# Substitutions in an antibody Fv modelled against a nucleotidyltransferase

Target nucleotidyltransferase: MRASEILAANRQRVLGIVEAHGARNVRVFGSVLRGADKEGSDVDLLVDMPAGTSLFDIAGLQLELQDALGIKVDLCTEGELHLLLKDEILAEARPL

Starting Fv, with heavy (HC) and light (LC) chains each numbered sequentially: VH: QVQLQQSGPRLVRPSQTLSLTCAISGDSISNIYAGWSWIRQSPSRGLEWLGRTFYVNGFYDDYAVSVKSRITVNPDTSRNQFTLQLNSVTPEDTALYYCARSPLPTSSGNRGFDYWGQGTLVTVSS VL: QSALTQPASVSGSPGQSITISCTGTSSDIGGFNYVSWYQQHPDKAPKVLLYEVSKRASGVSSRFSGSKSGNTASLTISGLQAEDQADYHCSSHTSNSIYVFGGGTKLTVL

Structure prediction before any mutation:
Amino acid sequence: MRASEILAANRQRVLGIVEAHGARNVRVFGSVLRGADKEGSDVDLLVDMPAGTSLFDIAGLQLELQDALGIKVDLCTEGELHLLLKDEILAEARPL
Amino acid sequence: QVQLQQSGPRLVRPSQTLSLTCAISGDSISNIYAGWSWIRQSPSRGLEWLGRTFYVNGFYDDYAVSVKSRITVNPDTSRNQFTLQLNSVTPEDTALYYCARSPLPTSSGNRGFDYWGQGTLVTVSS
Amino acid sequence: QSALTQPASVSGSPGQSITISCTGTSSDIGGFNYVSWYQQHPDKAPKVLLYEVSKRASGVSSRFSGSKSGNTASLTISGLQAEDQADYHCSSHTSNSIYVFGGGTKLTVL
């Protein structure tokens, strides 16, 4: 099953997990967004976390999403993407 | 059963580096479901979280603001342990030092520090 | 980091209920449901009693309960017993994703 199909089938569960962690505004980017995903592709997600959130807390959310979807999830925040100078990802990401 | 066994010197002179080790049995330092912390206790300040190391796709650390300029927490996968290094100590660093494990926070909440080492009383004195 | 404020001591008689408060700010207790409580007997490491404000750790008696209102969390011990005599510490996650502890409360059972 393609990563996009798994994500679509689990949309409400993903939103629930994201909200339970205090995160919001979950967005998709990368191969799933572009329709270039295939079986085994990662899911690339972008969320807003409260100010000062540690990577420890982000790792907890990422791990729970991976366990829920059964596939690898790459979870990013806007602050992380700004530090990596990846502003184009911020512009292209779209709401789940 | 997870057990945390501490070791290290009990007396350190001012301006030197305090160094303690926490050996893990029953779990792995690379366990992606947990973080590994140092916490100290003194009569004047009570319990004080100092910092942690944790593994995701590599090791990361978080440090308390009060000590972040002086602290390092190092994982050692080959020995399944982690260390505390606290530089430039003063008598105010005299405390009972604990290592502790905390599960990663999930939607079921933050479970706190579920396993603790036995404690090491470190005295900083000339 | 701001310390959480606990009373230095509380006391009660066997069979009574007592409550220990833990007051912080909107940046810790008020902003997160990550309050934990630890019991510490003399010469022993702390032991988690409650986490996520009110959830009991495994093996912890239902006599221990927790709540929070605004910036104040509370630990209540009902049916007080001699073995409850110990130090009690609260902790919270902060907006900087670190942990802070209260100063501790010594409970004396009379």

All structures and binding effects described here are computed, and confirming them would take experiments.

## 1. HC T106H and LC S95E

In the starting Fv, HC Thr106 rests against target Glu64, while LC Ser95 only grazes target Ala51, Gly52 and Thr53. The substitutions are predicted to diminish binding, so the starting Fv remains the working design. The candidate cannot be placed reliably on the target, leaving no contacts to explain the decline.

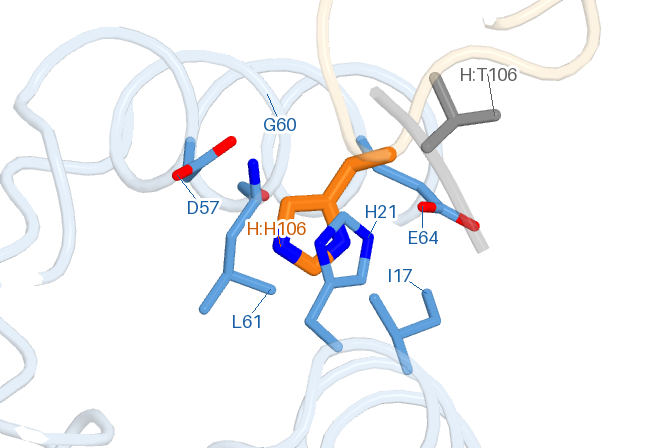
HC T106H overlaid on the earlier pose near target His21, Gly60 and Glu64, with the old side chain gray, the new one orange and target residues blue. These views use one predicted model apiece and draw its polar contacts as dashes; some don't hold up in repeat predictions, and the text doesn't count them.

## 2. HC I32R and LC S97Q

HC Ile32 lightly touches target Leu63. LC Ser97 lies against target Ser54 and hydrogen-bonds to its backbone and to target Asp57. The pair is predicted to be neutral and is not kept. HC Arg32 stays peripheral, and LC Gln97 makes no lasting contact. A new hydrogen bond from HC Tyr33 to target Asp67 may offset the loss.

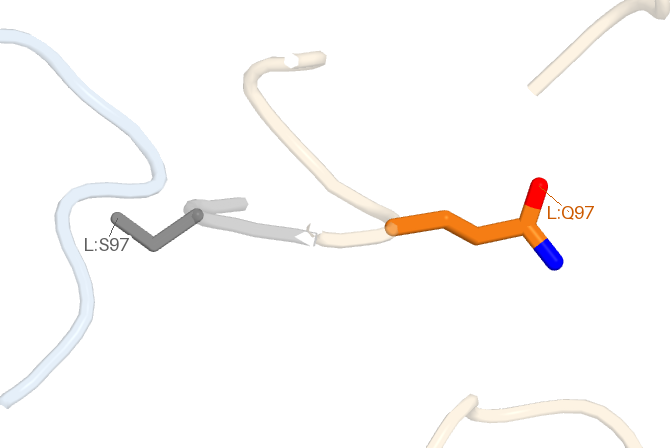
LC S97Q, with the old binder overlaid on the new pose and no target residue near enough to draw.

## 3. HC Y33R and HC V56I

HC Tyr33 in CDR-H1 contacts target Leu63, and HC Val56 in CDR-H2 just reaches target Ala59. Predicted affinity increases, and this candidate becomes the working design. HC Arg33 forms a salt bridge with target Asp67, and HC Ile56 fits against target Leu55 and Ala59, although LC His93 loses its hydrogen bond to target Asp57. Charge pairing and fuller hydrophobic coverage of the target helix could both contribute.

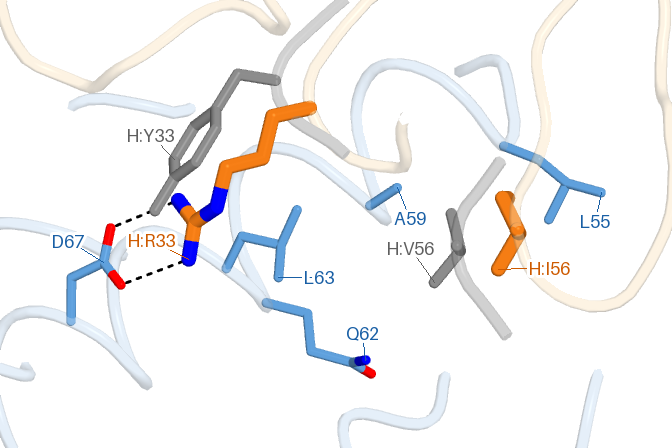
HC Y33R and V56I beside target Leu55, Ala59, Leu63 and Asp67.

## 4. HC I56F and LC N96T

HC Ile56 covers target Leu55 and Ala59, while LC Asn96 skims target Gly52 and Asp57. The combination is predicted to be beneficial, and both substitutions are carried forward. HC Phe56 extends the packing to target Gln62, whereas LC Thr96 remains marginal. Elsewhere, HC Leu104 gains contact with target Leu63, and HC Asp62 loses its hydrogen bond to target Ser54. The broad ring lying along the helix is a plausible cause, though it is not tested alone.

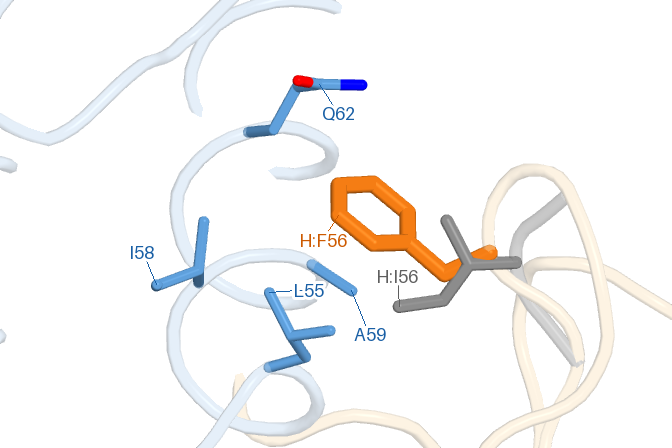
HC I56F beside target Leu55, Ile58, Ala59 and Gln62.

## 5. HC R52W and HC T106L

HC Arg52 lies against target Phe56, and HC Thr106 now only brushes target His21, Gly60 and Glu64. The predicted effect is strongly negative, and the working design is unchanged. No dependable binding arrangement emerges. Arginine can pair favorably with an aromatic face, an interaction that a bulky, uncharged tryptophan may not reproduce here, but either substitution could be responsible.

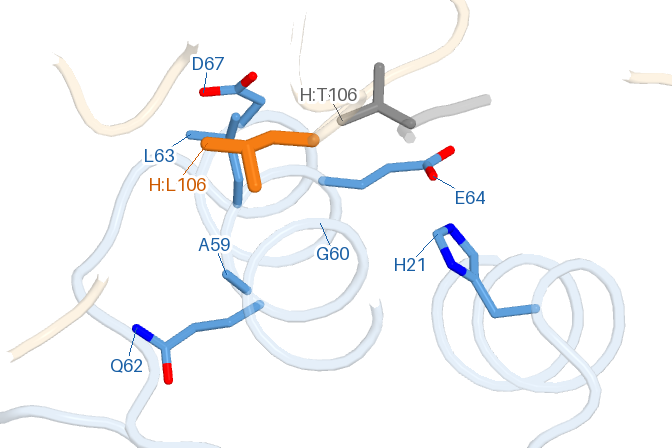
HC T106L overlaid on the earlier pose near target His21, Gly60, Leu63 and Glu64.

## 6. HC A34F and HC S108R

HC Ala34 makes slight contact with target Phe56, while HC Ser108 has no consistent target partner. These substitutions are predicted to be highly damaging and are dropped. The modelled complex is too uncertain to show why. One possibility is that a ring in place of the small alanine crowds the binder residues around target Phe56.

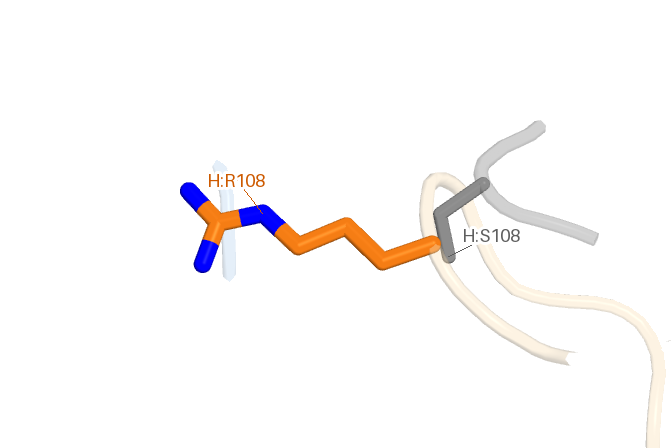
HC S108R overlaid on the earlier pose, with no target residue close enough to show.

## 7. HC F56Y and HC S107L

HC Phe56 contacts target Leu55, Ala59 and Gln62. HC Ser107 hydrogen-bonds to target Glu64 through both backbone and side chain. Predicted affinity decreases sharply, and neither substitution is kept. The new contacts cannot be assigned with confidence. Leucine lacks the hydroxyl that serine offers the carboxylate, and tyrosine adds one beside a largely nonpolar patch, so both changes may carry a cost.

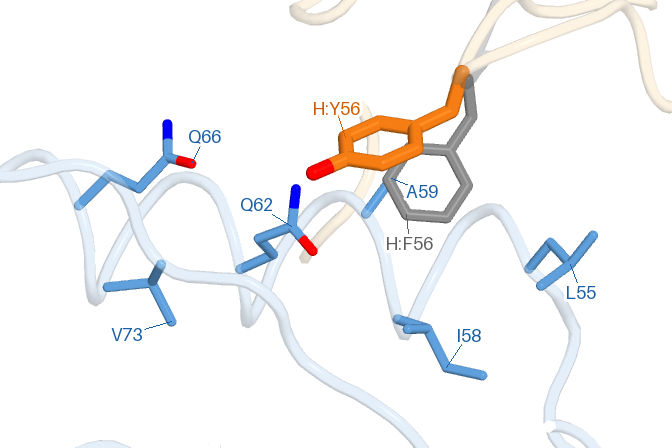
HC F56Y overlaid on the earlier pose near target Leu55, Ile58, Ala59 and Gln62.

## 8. HC R33M and HC F54L

HC Arg33 rests on target Leu63 and pairs with target Asp67, while HC Phe54 meets target Leu55 and Phe56. The changes are predicted to diminish binding greatly and are discarded. The candidate has no trustworthy orientation on the target. Methionine cannot form the salt bridge, and leucine offers less flat surface than phenylalanine, either of which might account for the result.

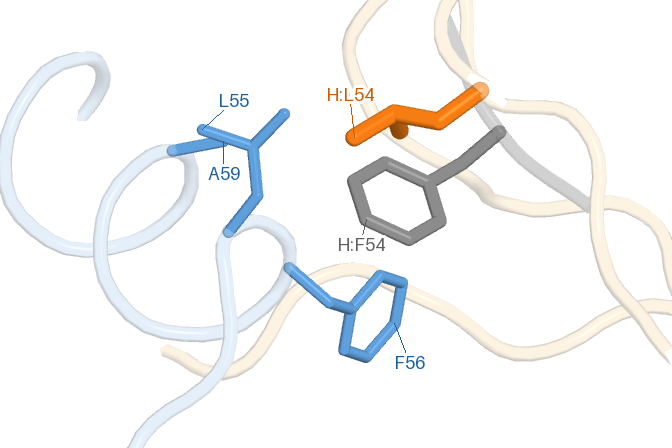
HC F54L beside target Leu55, Phe56 and Ala59.

## 9. HC R33S and HC Y60F

HC Arg33 engages target Leu63 and Asp67, and HC Tyr60 leans on target Leu55. The pair is predicted to be severely deleterious, so the working design stands. HC Ser33 has no salt bridge and scarcely reaches target Leu63, which HC Ile32 now contacts more closely. Because HC Phe60 preserves the packing against target Leu55, losing the long, charged arginine is the likelier cause.

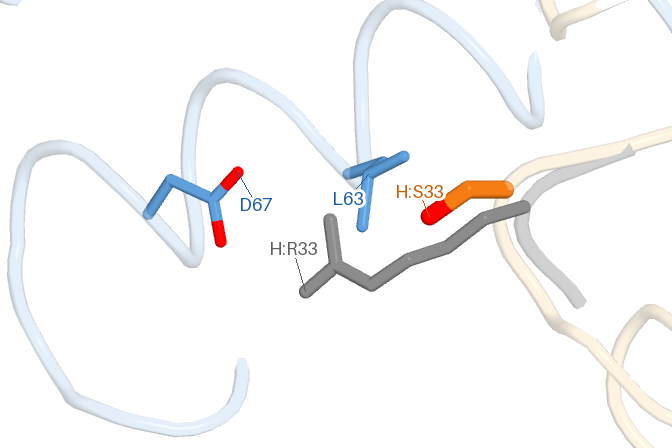
HC R33S beside target Leu63 and Asp67.

## 10. HC F56E and HC T106Q

HC Phe56 spans target Leu55, Ala59 and Gln62, whereas HC Thr106 sits at the fringe of target His21, Gly60 and Glu64. Predicted affinity decreases steeply, and the candidate is set aside. Its placement is unresolved. Burying glutamate against a hydrophobic helix face would probably be costly, although the glutamine may also contribute.

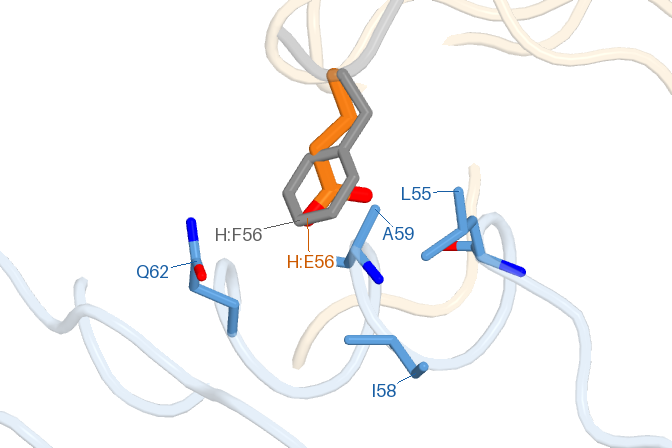
HC F56E overlaid on the earlier pose near target Leu55, Ile58, Ala59 and Gln62.

## 11. HC F54I and HC P103Y

HC Phe54 presses against target Leu55 and Phe56, and HC Pro103 grazes the latter. The predicted effect is markedly negative, and both original residues stay. No reliable complex is available to interpret. Branched isoleucine may fill the ring's space poorly, or exchanging proline for a large aromatic residue may reshape CDR-H3.

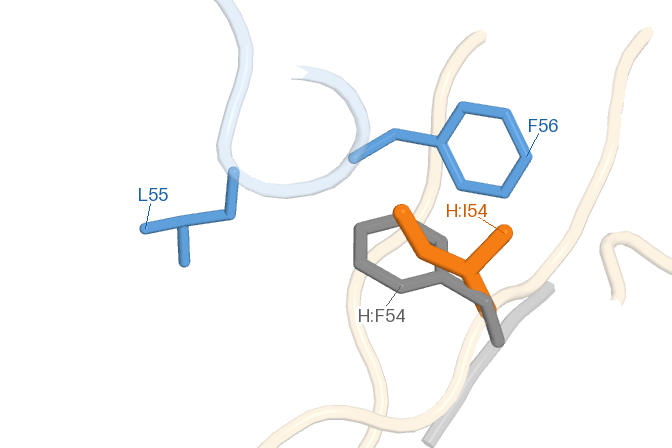
HC F54I overlaid on the earlier pose near target Leu55 and Phe56.

## 12. HC Y60I and HC L104M

HC Tyr60 contacts target Leu55, and HC Leu104 lies across target Phe56, Ala59, Gly60 and Leu63. The pair is predicted to be tolerated, with no clear gain, and is not adopted. HC Ile60 still meets target Leu55, though HC Phe56 no longer does. HC Met104 keeps the leucine's partners except target Gly60. Both positions appear to accept other hydrophobic shapes.

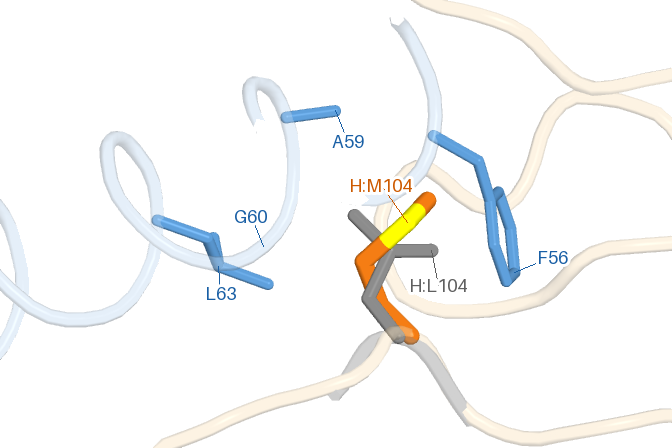
HC L104M beside target Phe56, Ala59, Gly60 and Leu63.

## 13. HC Y60H and HC P103I

HC Tyr60 sits against target Leu55, while HC Pro103 is only loosely associated with target Phe56. Predicted affinity is essentially unchanged, and the working design is retained. HC His60 and Ile103 reproduce those contacts, although HC Leu104 loses its packing against target Leu63. This suggests that neither the tyrosine nor the proline is strictly required.

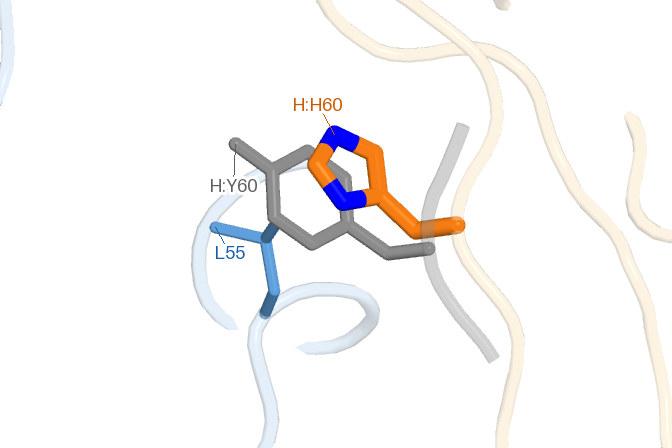
HC Y60H beside target Leu55.

## 14. HC L104V and LC H93Y

HC Leu104 contacts target Phe56, Ala59, Gly60 and Leu63, and LC His93 in CDR-L3 just reaches target Asp57. The substitutions are predicted to boost binding, and both enter the working design. HC Val104 retains only target Phe56 and Gly60. LC Tyr93 settles against target Phe56 and Asp57 and hydrogen-bonds to the aspartate. Target Ser54 also regains its hydrogen bond with HC Asp62, along with packing and a backbone hydrogen bond involving LC Ser97. Tyrosine's longer reach may explain the gain, or the smaller valine may allow closer seating; their effects are not separated.

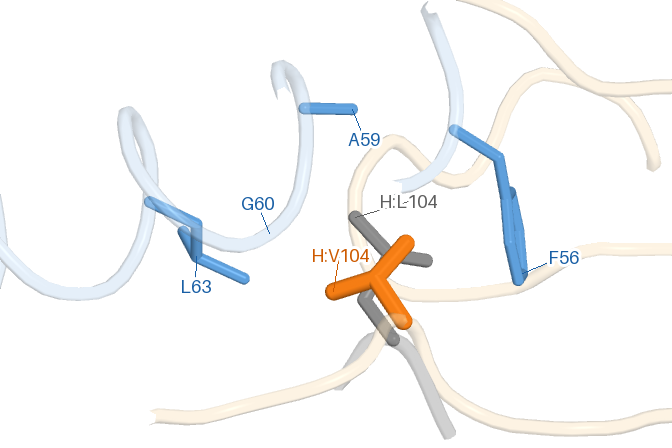
HC L104V beside target Phe56, Ala59, Gly60 and Leu63.

## 15. HC P103W and LC S97N

HC Pro103 brushes target Phe56, while LC Ser97 hydrogen-bonds to target Asp57 and the backbone of target Ser54. The pair is predicted to be deleterious and is not kept. HC Trp103 remains marginal, and LC Asn97 touches both of the serine's partners without hydrogen bonding. HC Thr106 closes on target Gly60 and Glu64, but HC Ser107 loses a backbone hydrogen bond to target His21. Since candidate 2 loses the LC Ser97 bonds with no net predicted penalty, a shift in CDR-H3 may contribute here.

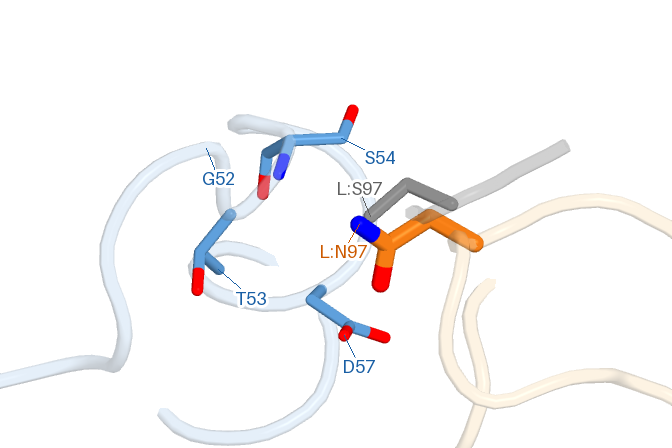
LC S97N beside target Gly52, Thr53, Ser54 and Asp57.

## 16. HC R52A and HC T106H

HC Arg52 flanks target Phe56, and HC Thr106 lightly touches target His21 and Glu64. The changes are predicted to be very damaging, leaving the working design as it is. The binding geometry is uncertain. Alanine may leave a gap beside the target ring, but HC T106H also accompanies the decline in candidate 1 and could share responsibility.

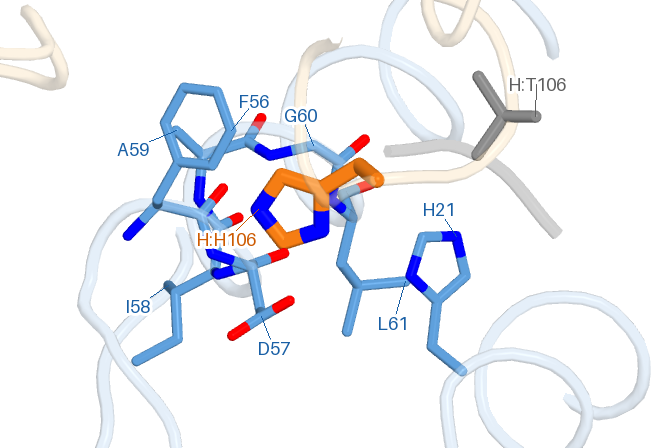
HC T106H overlaid on the earlier pose near target His21, Asp57, Gly60 and Leu61.

## 17. HC R52W and HC P105F

HC Arg52 and Pro105 both rest against target Phe56. Predicted affinity decreases substantially, and neither substitution is adopted. No credible set of new contacts is obtained. Larger aromatic side chains may overfill the space around the target ring, and removing the proline may alter the loop.

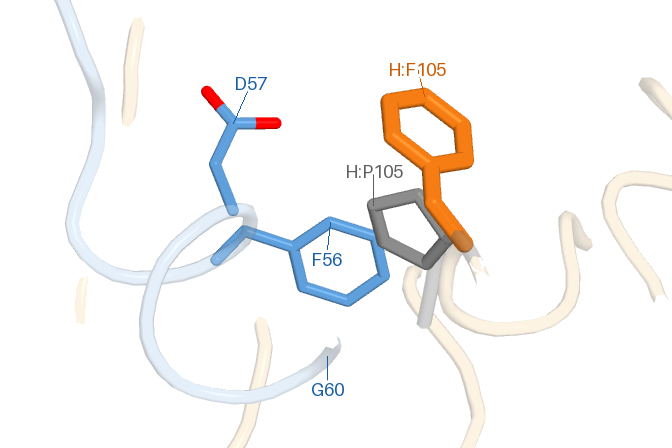
HC P105F beside target Phe56, Asp57 and Gly60.

## Final design and target preferences

Candidate 14 is the best design overall and is predicted to bind far better than the starting Fv, with moderate confidence in its modelled interface. It carries HC Y33R, V56F (by way of isoleucine) and L104V, together with LC H93Y and N96T.

Final Fv: VH: QVQLQQSGPRLVRPSQTLSLTCAISGDSISNIRAGWSWIRQSPSRGLEWLGRTFYFNGFYDDYAVSVKSRITVNPDTSRNQFTLQLNSVTPEDTALYYCARSPVPTSSGNRGFDYWGQGTLVTVSS VL: QSALTQPASVSGSPGQSITISCTGTSSDIGGFNYVSWYQQHPDKAPKVLLYEVSKRASGVSSRFSGSKSGNTASLTISGLQAEDQADYHCSSYTSTSIYVFGGGTKLTVL

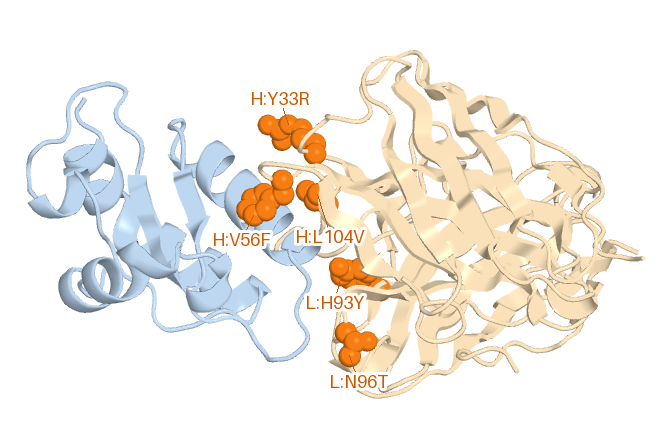
The final complex, with the target pale blue, the binder pale orange and side chains that differ from the start as orange spheres.

The predictions favor a snug, largely hydrophobic fit around target Leu55, Phe56 and Ala59. Target Phe56 is surrounded by HC Arg52, Phe54, Val104 and Pro105 and by LC Tyr93. Phenylalanine is favored at HC position 56, where it covers target Leu55, Ile58, Ala59 and Gln62. There is more latitude at HC position 60 (tyrosine, isoleucine or histidine) and HC position 104 (valine, leucine or methionine).

Around this core, the predictions favor matched polar partners: HC Arg33 for target Asp67, HC Ser107 for target Glu64 and His21, the hydroxyls of LC Tyr93 and Ser97 for target Asp57, and framework HC Asp62 together with LC Ser97 for target Ser54.

They disfavor replacing HC Arg33, Arg52 or Ser107, making HC Phe54 aliphatic, adding a hydroxyl or negative charge at HC position 56, and enlarging HC Ala34, Pro105 or Thr106. Because every candidate changes two residues, these single-position preferences remain inferences.